# Matching a minibinder to a strand edge on a BLUF domain protein

An exposed β-strand poses a particular chemical problem. Its backbone groups can already hydrogen-bond to water, so a binder must replace that water with well-aligned partners while also fitting the surrounding side chains. On this target, a BLUF domain-containing protein from Actinomycetes, those side chains were a mixture of histidines, charged groups and hydrophobic patches.

Target sequence: MTDAKVSAPRRPLPRFEEAEGLGPQDAEFVRDLVAVLERHGNLNRFGLCLLHDHFPLAADEVLVETNDPTARALHTHVEKADRTRHIKASQWRFMPHEQSAGSGQDPYQAVLLCSPLDLCPGREQEGS

Starting minibinder, 63 residues: MKYRVSVEKLADREFIIYLPQLEPGEVFSAHVDEEGKVYSIAVYPAKDPANPIILKSDEIEQQ

Computed backbone of the complex, before any changes:
């Protein structure tokens, strides 16, 4: 912890039962978020999710969900993030500006990936 | 209306969640903890996946 550049440790998120949902105290935040989404034409691309941990994840881990619509089932498991480059991310957390600026990385990190079953296991998604 | 949910734990932090009342073409996401308790489900309709139906714990009957 003495280096000039230190990657911030992954800050744990609250558990779902601990996370406070949207309430009247968030009215200005929601108004601002909608305005940003509208300004970029993204109102129908992105929404808001309540960040929480299902269970502890290491900094290099990500949660993956795979739907099997025929079985009406969802498989959920943990993977190393560097092994999931072929899977589309569906939820992200954002990094403080100073952390992302210092690392040369994007200001967001995937926390949930979604893989539809019609993608063969082990086959990368084309057109990304 | 209540949705029935069941959960099979395959390994540490790995589950299969069954939602038998899912309509054809729908997929879902679920919030599940390390014990397999389901807190909420988001169902994505095939015709309008940008508007998920959120099922809270009082709308879920976990078996």
């Amino acid at each position: 912890m003495t280096d000039a550049k230190v990657s911030a440790p992954r800050r744990p998120l609250p558990r779902f039962e601990e996370a406070e949902g949207l309430g009247p105290q968030d009215a200005e935040f929601v108004r601002d978020l909608v305005a940003v989404l509208e300004r970029h034409g993204n109102l129908n691309r992105f929404g808001l999710c309540l960040l929480h941990d299902h269970f502890p994840l290491a900094a290099d881990e990500v949660l993956v969900e795979t739907n099997d619509p025929t079985a009406r089932a969802l498989h959920t498991h943990v993977e190393k993030a560097d092994r999931t480059r072929h899977i589309k991310a569906s939820q992200w957390r954002f990094m403080p500006h100073e952390q992302s600026a210092g690392s040369g990385q994007d200001p967001y990190q995937a926390v949930l990936l979604c893989s539809p079953l019609d993608l063969c296991p082990g086959r990368e998604q084309e057109g990304s | 209306m209540k949705y029935r949910v069941s959960v099979e734990k395959l390994a540490d932090r790995e589950f299969i969640i069954y939602l038998p009342q899912l309509e054809p073409g729908e997929v879902f996401s679920a919030h599940v903890d390390e014990e397999g308790k389901v807190y909420s489900i988001a169902v994505y309709p095939a015709k309008d996946p940008a508007n998920p139906i959120i099922l809270k714990s009082d709308e879920i009957e976990q078996q």

All structures here were modeled, and every effect on binding is a prediction rather than a measurement.

In the starting design, the binder's second strand paired with the target backbone at Arg72, Leu74 and Thr76. Its third strand reached target His52, His54, Glu65 and Asn67. All mutations were in the binder, and each mutant was built on, and compared with, the best design so far.

## D33W + Y39W

Tryptophan replaced both binder Asp33, a loop residue that grazed target Arg15, His54 and Phe55, and binder Tyr39, which rested against target Phe16.

Computed binding went down. Trp33 lay against target Phe16, Glu17 and His54, but Trp39 found no lasting partner. Although other contacts formed, binder Ile17 lost its packing with target Leu74, and binder Val27 and Phe28 lost contacts with target Asn67. The bulky rings may have shifted the binder at the expense of its strands.

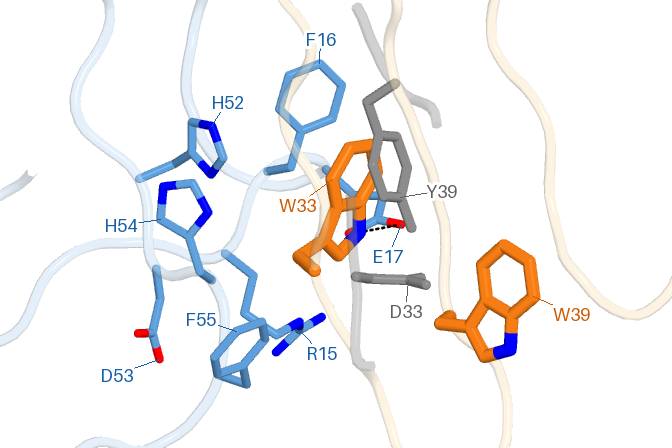
D33W + Y39W near target Phe16, Glu17 and His54, with old side chains gray, new ones orange and target residues blue. Only one of the repeated predictions is pictured each time, with dashes for its possible hydrogen bonds; some don't hold up in repeat predictions, and the text doesn't count them.

## E14L + F28H

Binder Glu14 hydrogen-bonded to target His75 and lay against it and His77. Binder Phe28 covered target Ala73 and Leu74, while its backbone bonded to Asn67.

The calculation strongly disfavored this mutant and gave no reliable bound arrangement. Leucine cannot make glutamate's side-chain hydrogen bond, and histidine is a more polar cover than phenylalanine, so either could have been responsible.

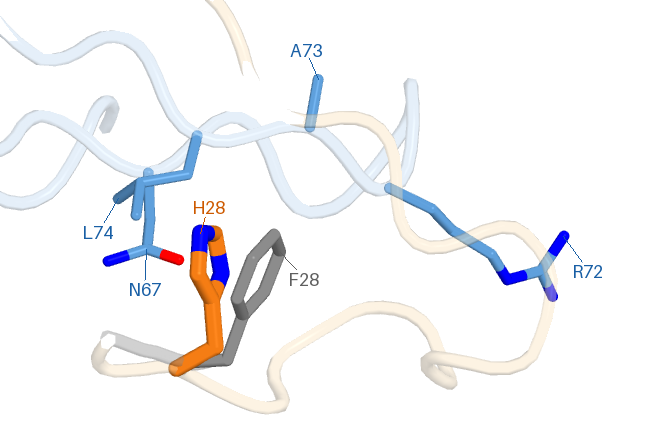
F28H overlaid on the earlier pose, beside target Asn67, Ala73 and Leu74.

## I17Q + D33H

Binder Ile17 met target Leu74 through both backbone hydrogen bonding and packing, whereas Asp33 only skimmed the target.

Predicted affinity decreased sharply, and the binder's placement became uncertain. Glutamine probably suited the nonpolar leucine surface poorly, though a cost from His33 could not be excluded.

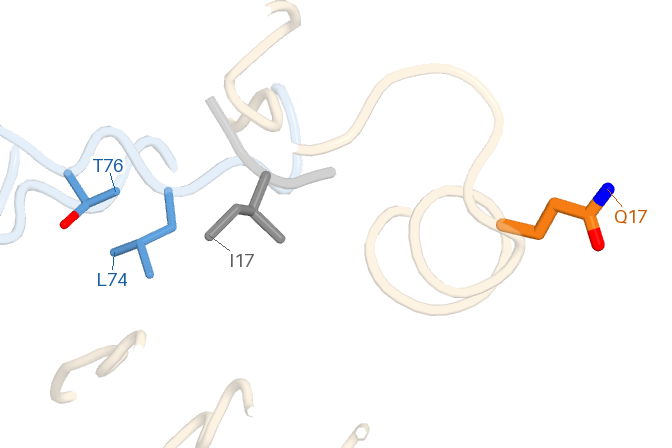
I17Q overlaid on the earlier pose, beside target Leu74 and Thr76.

## Y18K + H31S

Tyr18, in the binder's second strand, leaned on target Ala73. His31, in its third, hydrogen-bonded to target His52 and His54 and pressed against His52.

The pair was predicted to improve binding and was carried forward. Lys18 still touched Ala73, as lysine's hydrocarbon stem allows. Ser31 kept both interactions with His52 but lacked the bond to His54, and binder Ile16 now met target His75. Removing a ring or two may have let the strands settle better, but neither mutation was tested alone.

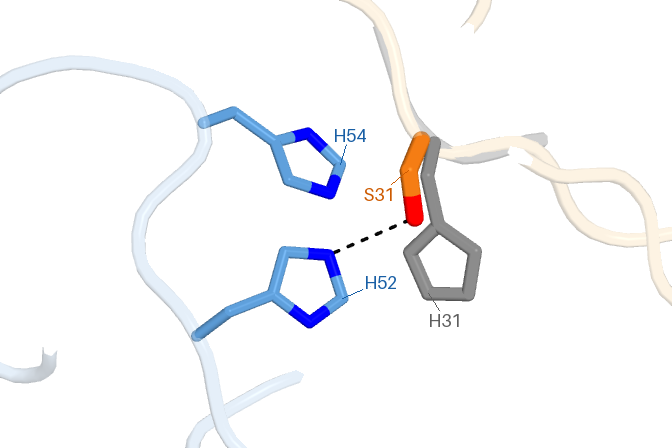
H31S beside target His52 and His54.

## R13W + I17Y

Binder Arg13 lay across target Phe55 and Val78, hydrogen-bonded to the Pro56 backbone and formed a salt bridge with Glu61. Binder Ile17 was the partner of target Leu74.

Computed binding went down steeply, leaving no dependable model of the complex. Tryptophan offers nonpolar surface but cannot replace arginine's charge, and tyrosine may have crowded the paired strands.

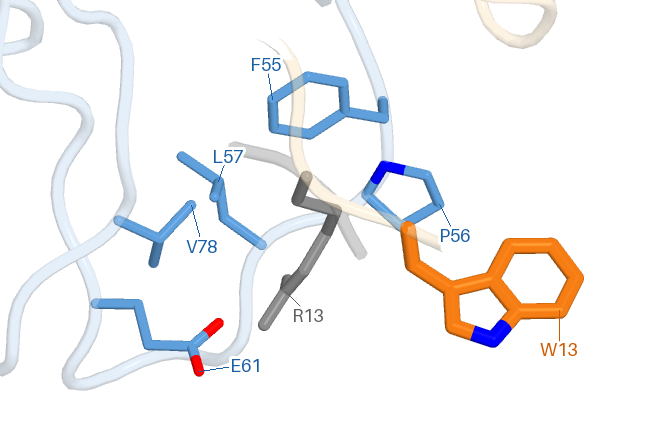
R13W overlaid on the earlier pose, among target Phe55, Pro56, Glu61 and Val78.

## S29F + D33L

Two polar binder residues became hydrophobic: Ser29, which hydrogen-bonded to target Glu65, and the loosely engaged Asp33.

These mutations were expected to hurt. Phe29 contacted target Glu65 and Cys114 without the hydrogen bond, while Leu33 remained peripheral. Binder Tyr39 gained a bond to target His52, but binder Ala30 lost its backbone bond to Glu65, Ser31 its packing with His52, and Glu34 its salt bridge to Arg15. Covering a carboxylate while removing its polar partners was a plausible cost.

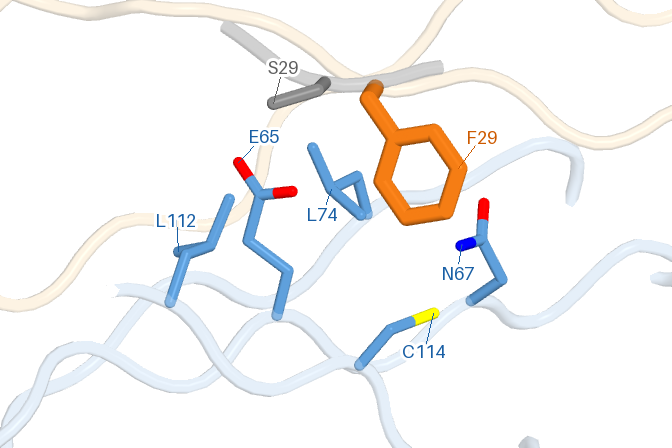
S29F near target Glu65, Asn67 and Cys114.

## F28T + E34W

Binder Phe28 sat over target Ala73 and Leu74. Binder Glu34, in a loop, paired its charge with target Arg15 and rested on Phe55.

The mutant was predicted to impair binding severely and could not be placed with confidence. Threonine was perhaps too small to cover the nonpolar patch, and tryptophan removed the charge that complemented Arg15.

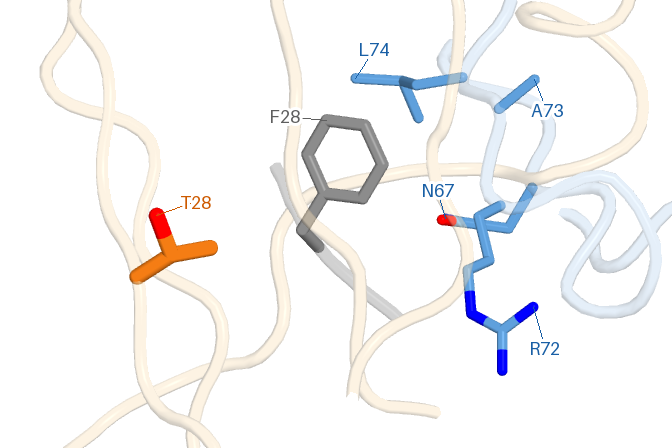
F28T overlaid on the earlier pose, near target Asn67, Ala73 and Leu74.

## M1G + Q21N

Binder Met1, at the chain's start, and Gln21, in a loop, had no persistent contact with the target.

Predicted affinity increased, and this mutant became the best design so far. Neither new residue engaged the target, although the backbone of binder Ala30 gained a hydrogen bond to target His54. An indirect adjustment was possible, but the contacts did not explain how it arose.

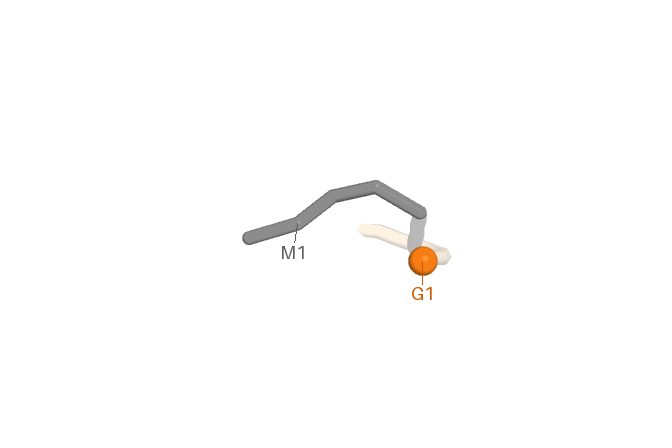
M1G, with no target residue close enough to draw.

## E23K + K47D

These mutations reversed the charges of binder Glu23 and Lys47, loop residues without steady target partners.

Computed binding was essentially unchanged, and the pair was not kept. The new residues also stayed clear of the target, which probably explained the tolerance.

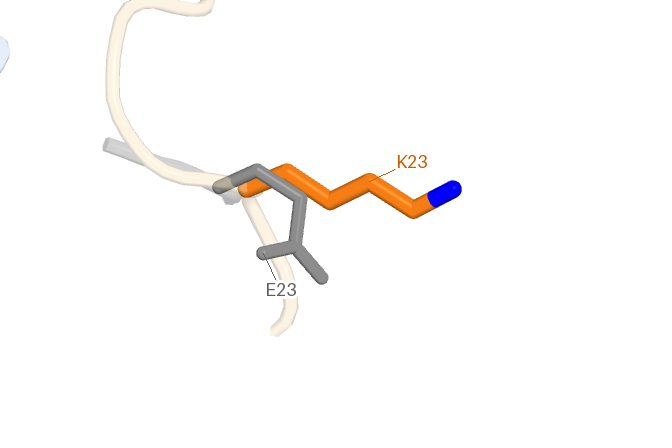
E23K, with no target residue close enough to draw.

## V32D + D33W

Val32, in the binder's third strand, brushed target His54, Phe55 and Thr76. Its neighbor Asp33 made similarly light contact.

This pair was expected to hurt greatly, and no clear binding mode emerged. Trp33 had been compatible with a defined complex in the first mutant, so suspicion fell on Asp32. Aspartate is a poor strand former and may have disturbed the binder's own fold.

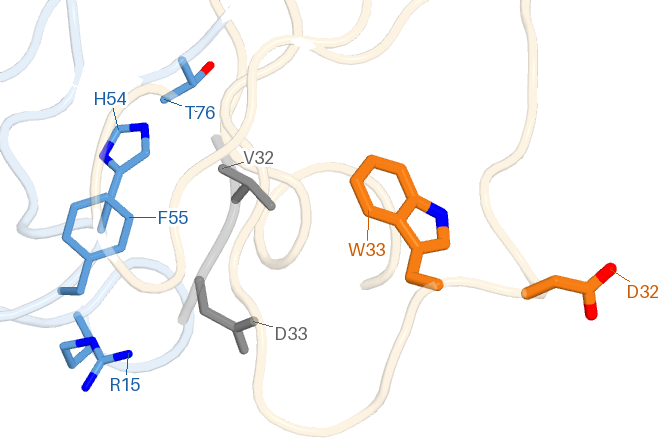
V32D + D33W overlaid on the earlier pose, near target Arg15, His54, Phe55 and Thr76.

## F15N + I16L

Binder Phe15 paired backbone to backbone with target Thr76, and binder Ile16 lay against target His75.

Predicted affinity decreased greatly, with no trustworthy contacts to inspect. Backbone bonds depend on side chains to hold the strand in shape, and both replacements favor strands less than the originals, which may have loosened the pairing.

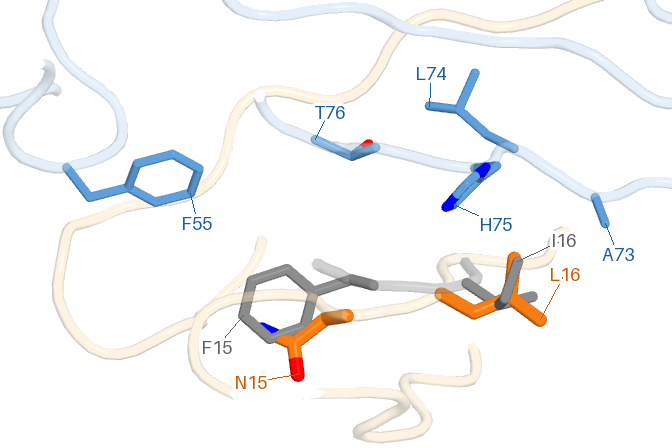
F15N + I16L overlaid on the earlier pose, near target Phe55, His75 and Thr76.

## F15E + I17L

Binder Phe15 and Ile17, on the same face of their strand, paired with target Thr76 and Leu74, respectively.

The mutant was heavily disfavored by the calculation, and its position on the target was unresolved. A charge in place of a hydrophobic ring was a likely cause, although leucine also lacks the β-branching that suits isoleucine to strands.

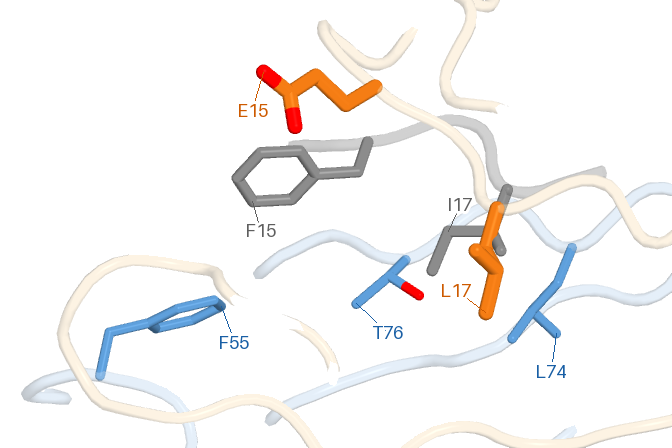
F15E + I17L overlaid on the earlier pose, near target Phe55, Leu74 and Thr76.

## E14M + F15L

Aliphatic side chains replaced binder Glu14, the partner of target His75 and His77, and binder Phe15, opposite target Thr76.

Computed binding went far down, and no convincing complex formed. Keeping position 15 hydrophobic was not enough here: the loss of the ring's shape, of Glu14's hydrogen bond, or of both may have mattered.

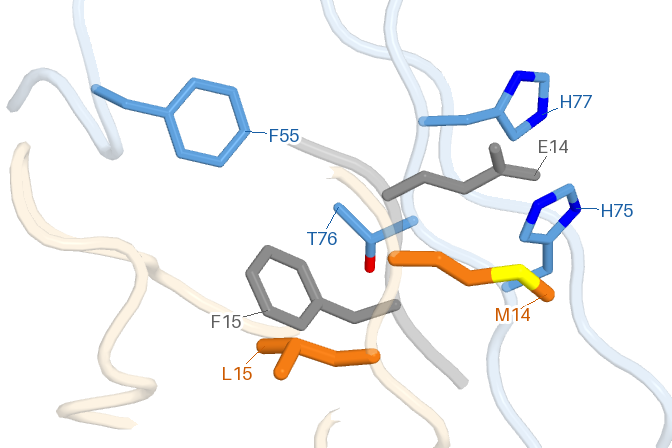
E14M + F15L overlaid on the earlier pose, near target His75, Thr76 and His77.

## I16V + L19I

Binder Ile16 touched target His75, while binder Leu19 paired with the backbone of target Arg72.

Predicted affinity stayed about level, so neither mutation was retained. Ile19 preserved the backbone pairing, Val16 only grazed target Ala73, Leu74 and His75, and binder Ser31 gained contact with target His54. Both replacements were hydrophobic and β-branched, which probably preserved the strand.

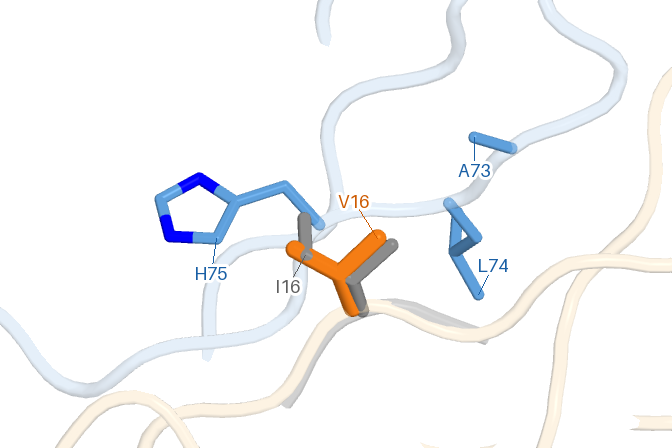
I16V beside target Ala73, Leu74 and His75.

## E14L + K18R

Binder Glu14 engaged target His75 and His77, and binder Lys18 rested on target Ala73.

These mutations were predicted to impair binding greatly, leaving the bound geometry in doubt. Because K18R preserved charge, and every mutant lacking Glu14 had fared similarly, losing the glutamate was the likelier cause, though it was never changed alone.

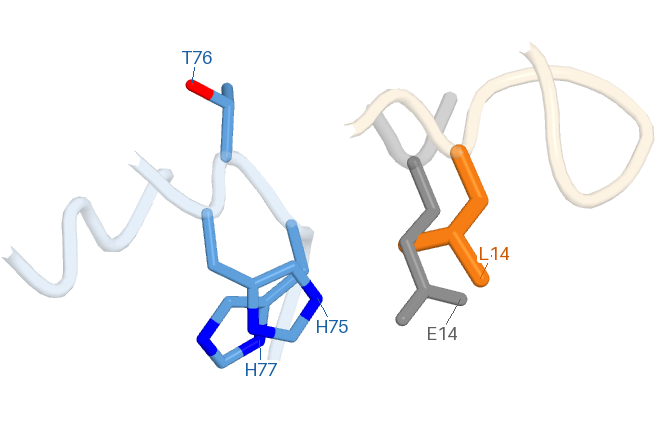
E14L overlaid on the earlier pose, beside target His75, Thr76 and His77.

## I16P + E34M

Binder Ile16 contacted target His75 from the middle of the paired strand. Binder Glu34 formed the salt bridge to target Arg15 and touched Phe55.

The calculation strongly disfavored the pair and gave no settled placement. Proline lacks an amide hydrogen and restricts the backbone, so it probably distorted the strand, while methionine could not sustain the salt bridge.

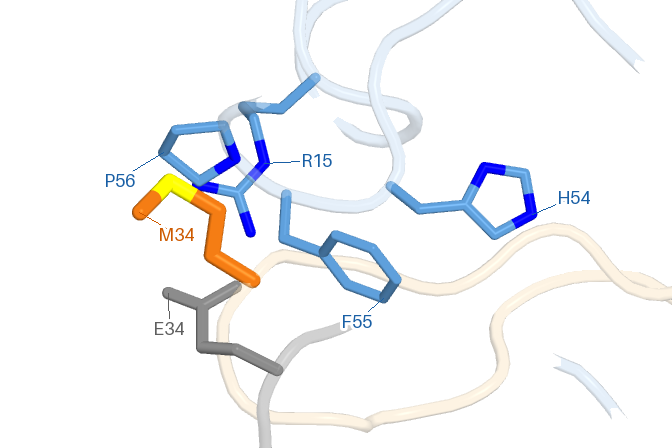
E34M overlaid on the earlier pose, near target Arg15 and Phe55.

## The final design and what the target wants

The best design overall carried M1G + Y18K + Q21N + H31S. Its predicted binding was far better than that of the start, and its interface was modeled with confidence.

Final sequence: GKYRVSVEKLADREFIIKLPNLEPGEVFSASVDEEGKVYSIAVYPAKDPANPIILKSDEIEQQ

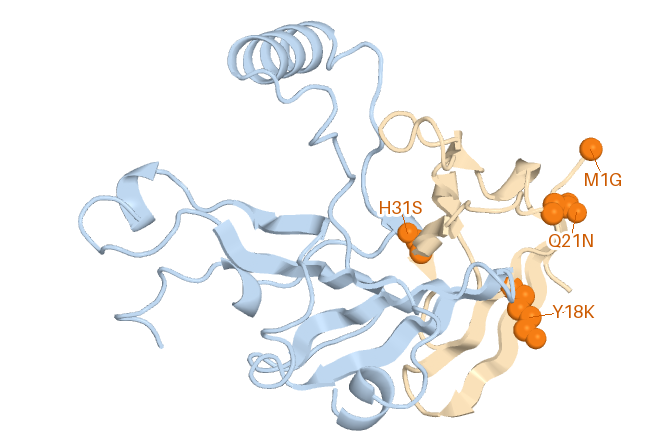
The final complex, with the target pale blue, the binder pale orange and side chains that differ from the start as orange spheres.

The predictions favored a regular strand whose backbone at binder positions 15, 17 and 19 paired with target Thr76, Leu74 and Arg72. Its preferred side chains were aromatic at 15, branched and hydrophobic at 16, 17 and 19, and lysine at 18. Next to it, binder Phe28 covered target Ala73 and Leu74.

Around that center, the models favored matched polar groups: binder Arg13 with target Glu61, Glu14 with target His75, Glu34 with target Arg15, and small hydroxyl side chains at 29 and 31 with target Glu65 and His52. Binder Tyr39 added aromatic contact with target Phe16.

Since mutations came in pairs, these individual preferences remained inferences. Taken together, the predictions argued against polar replacements for the hydrophobic strand residues, proline in the paired strand, and trading a hydrogen bond or salt bridge for hydrophobic bulk.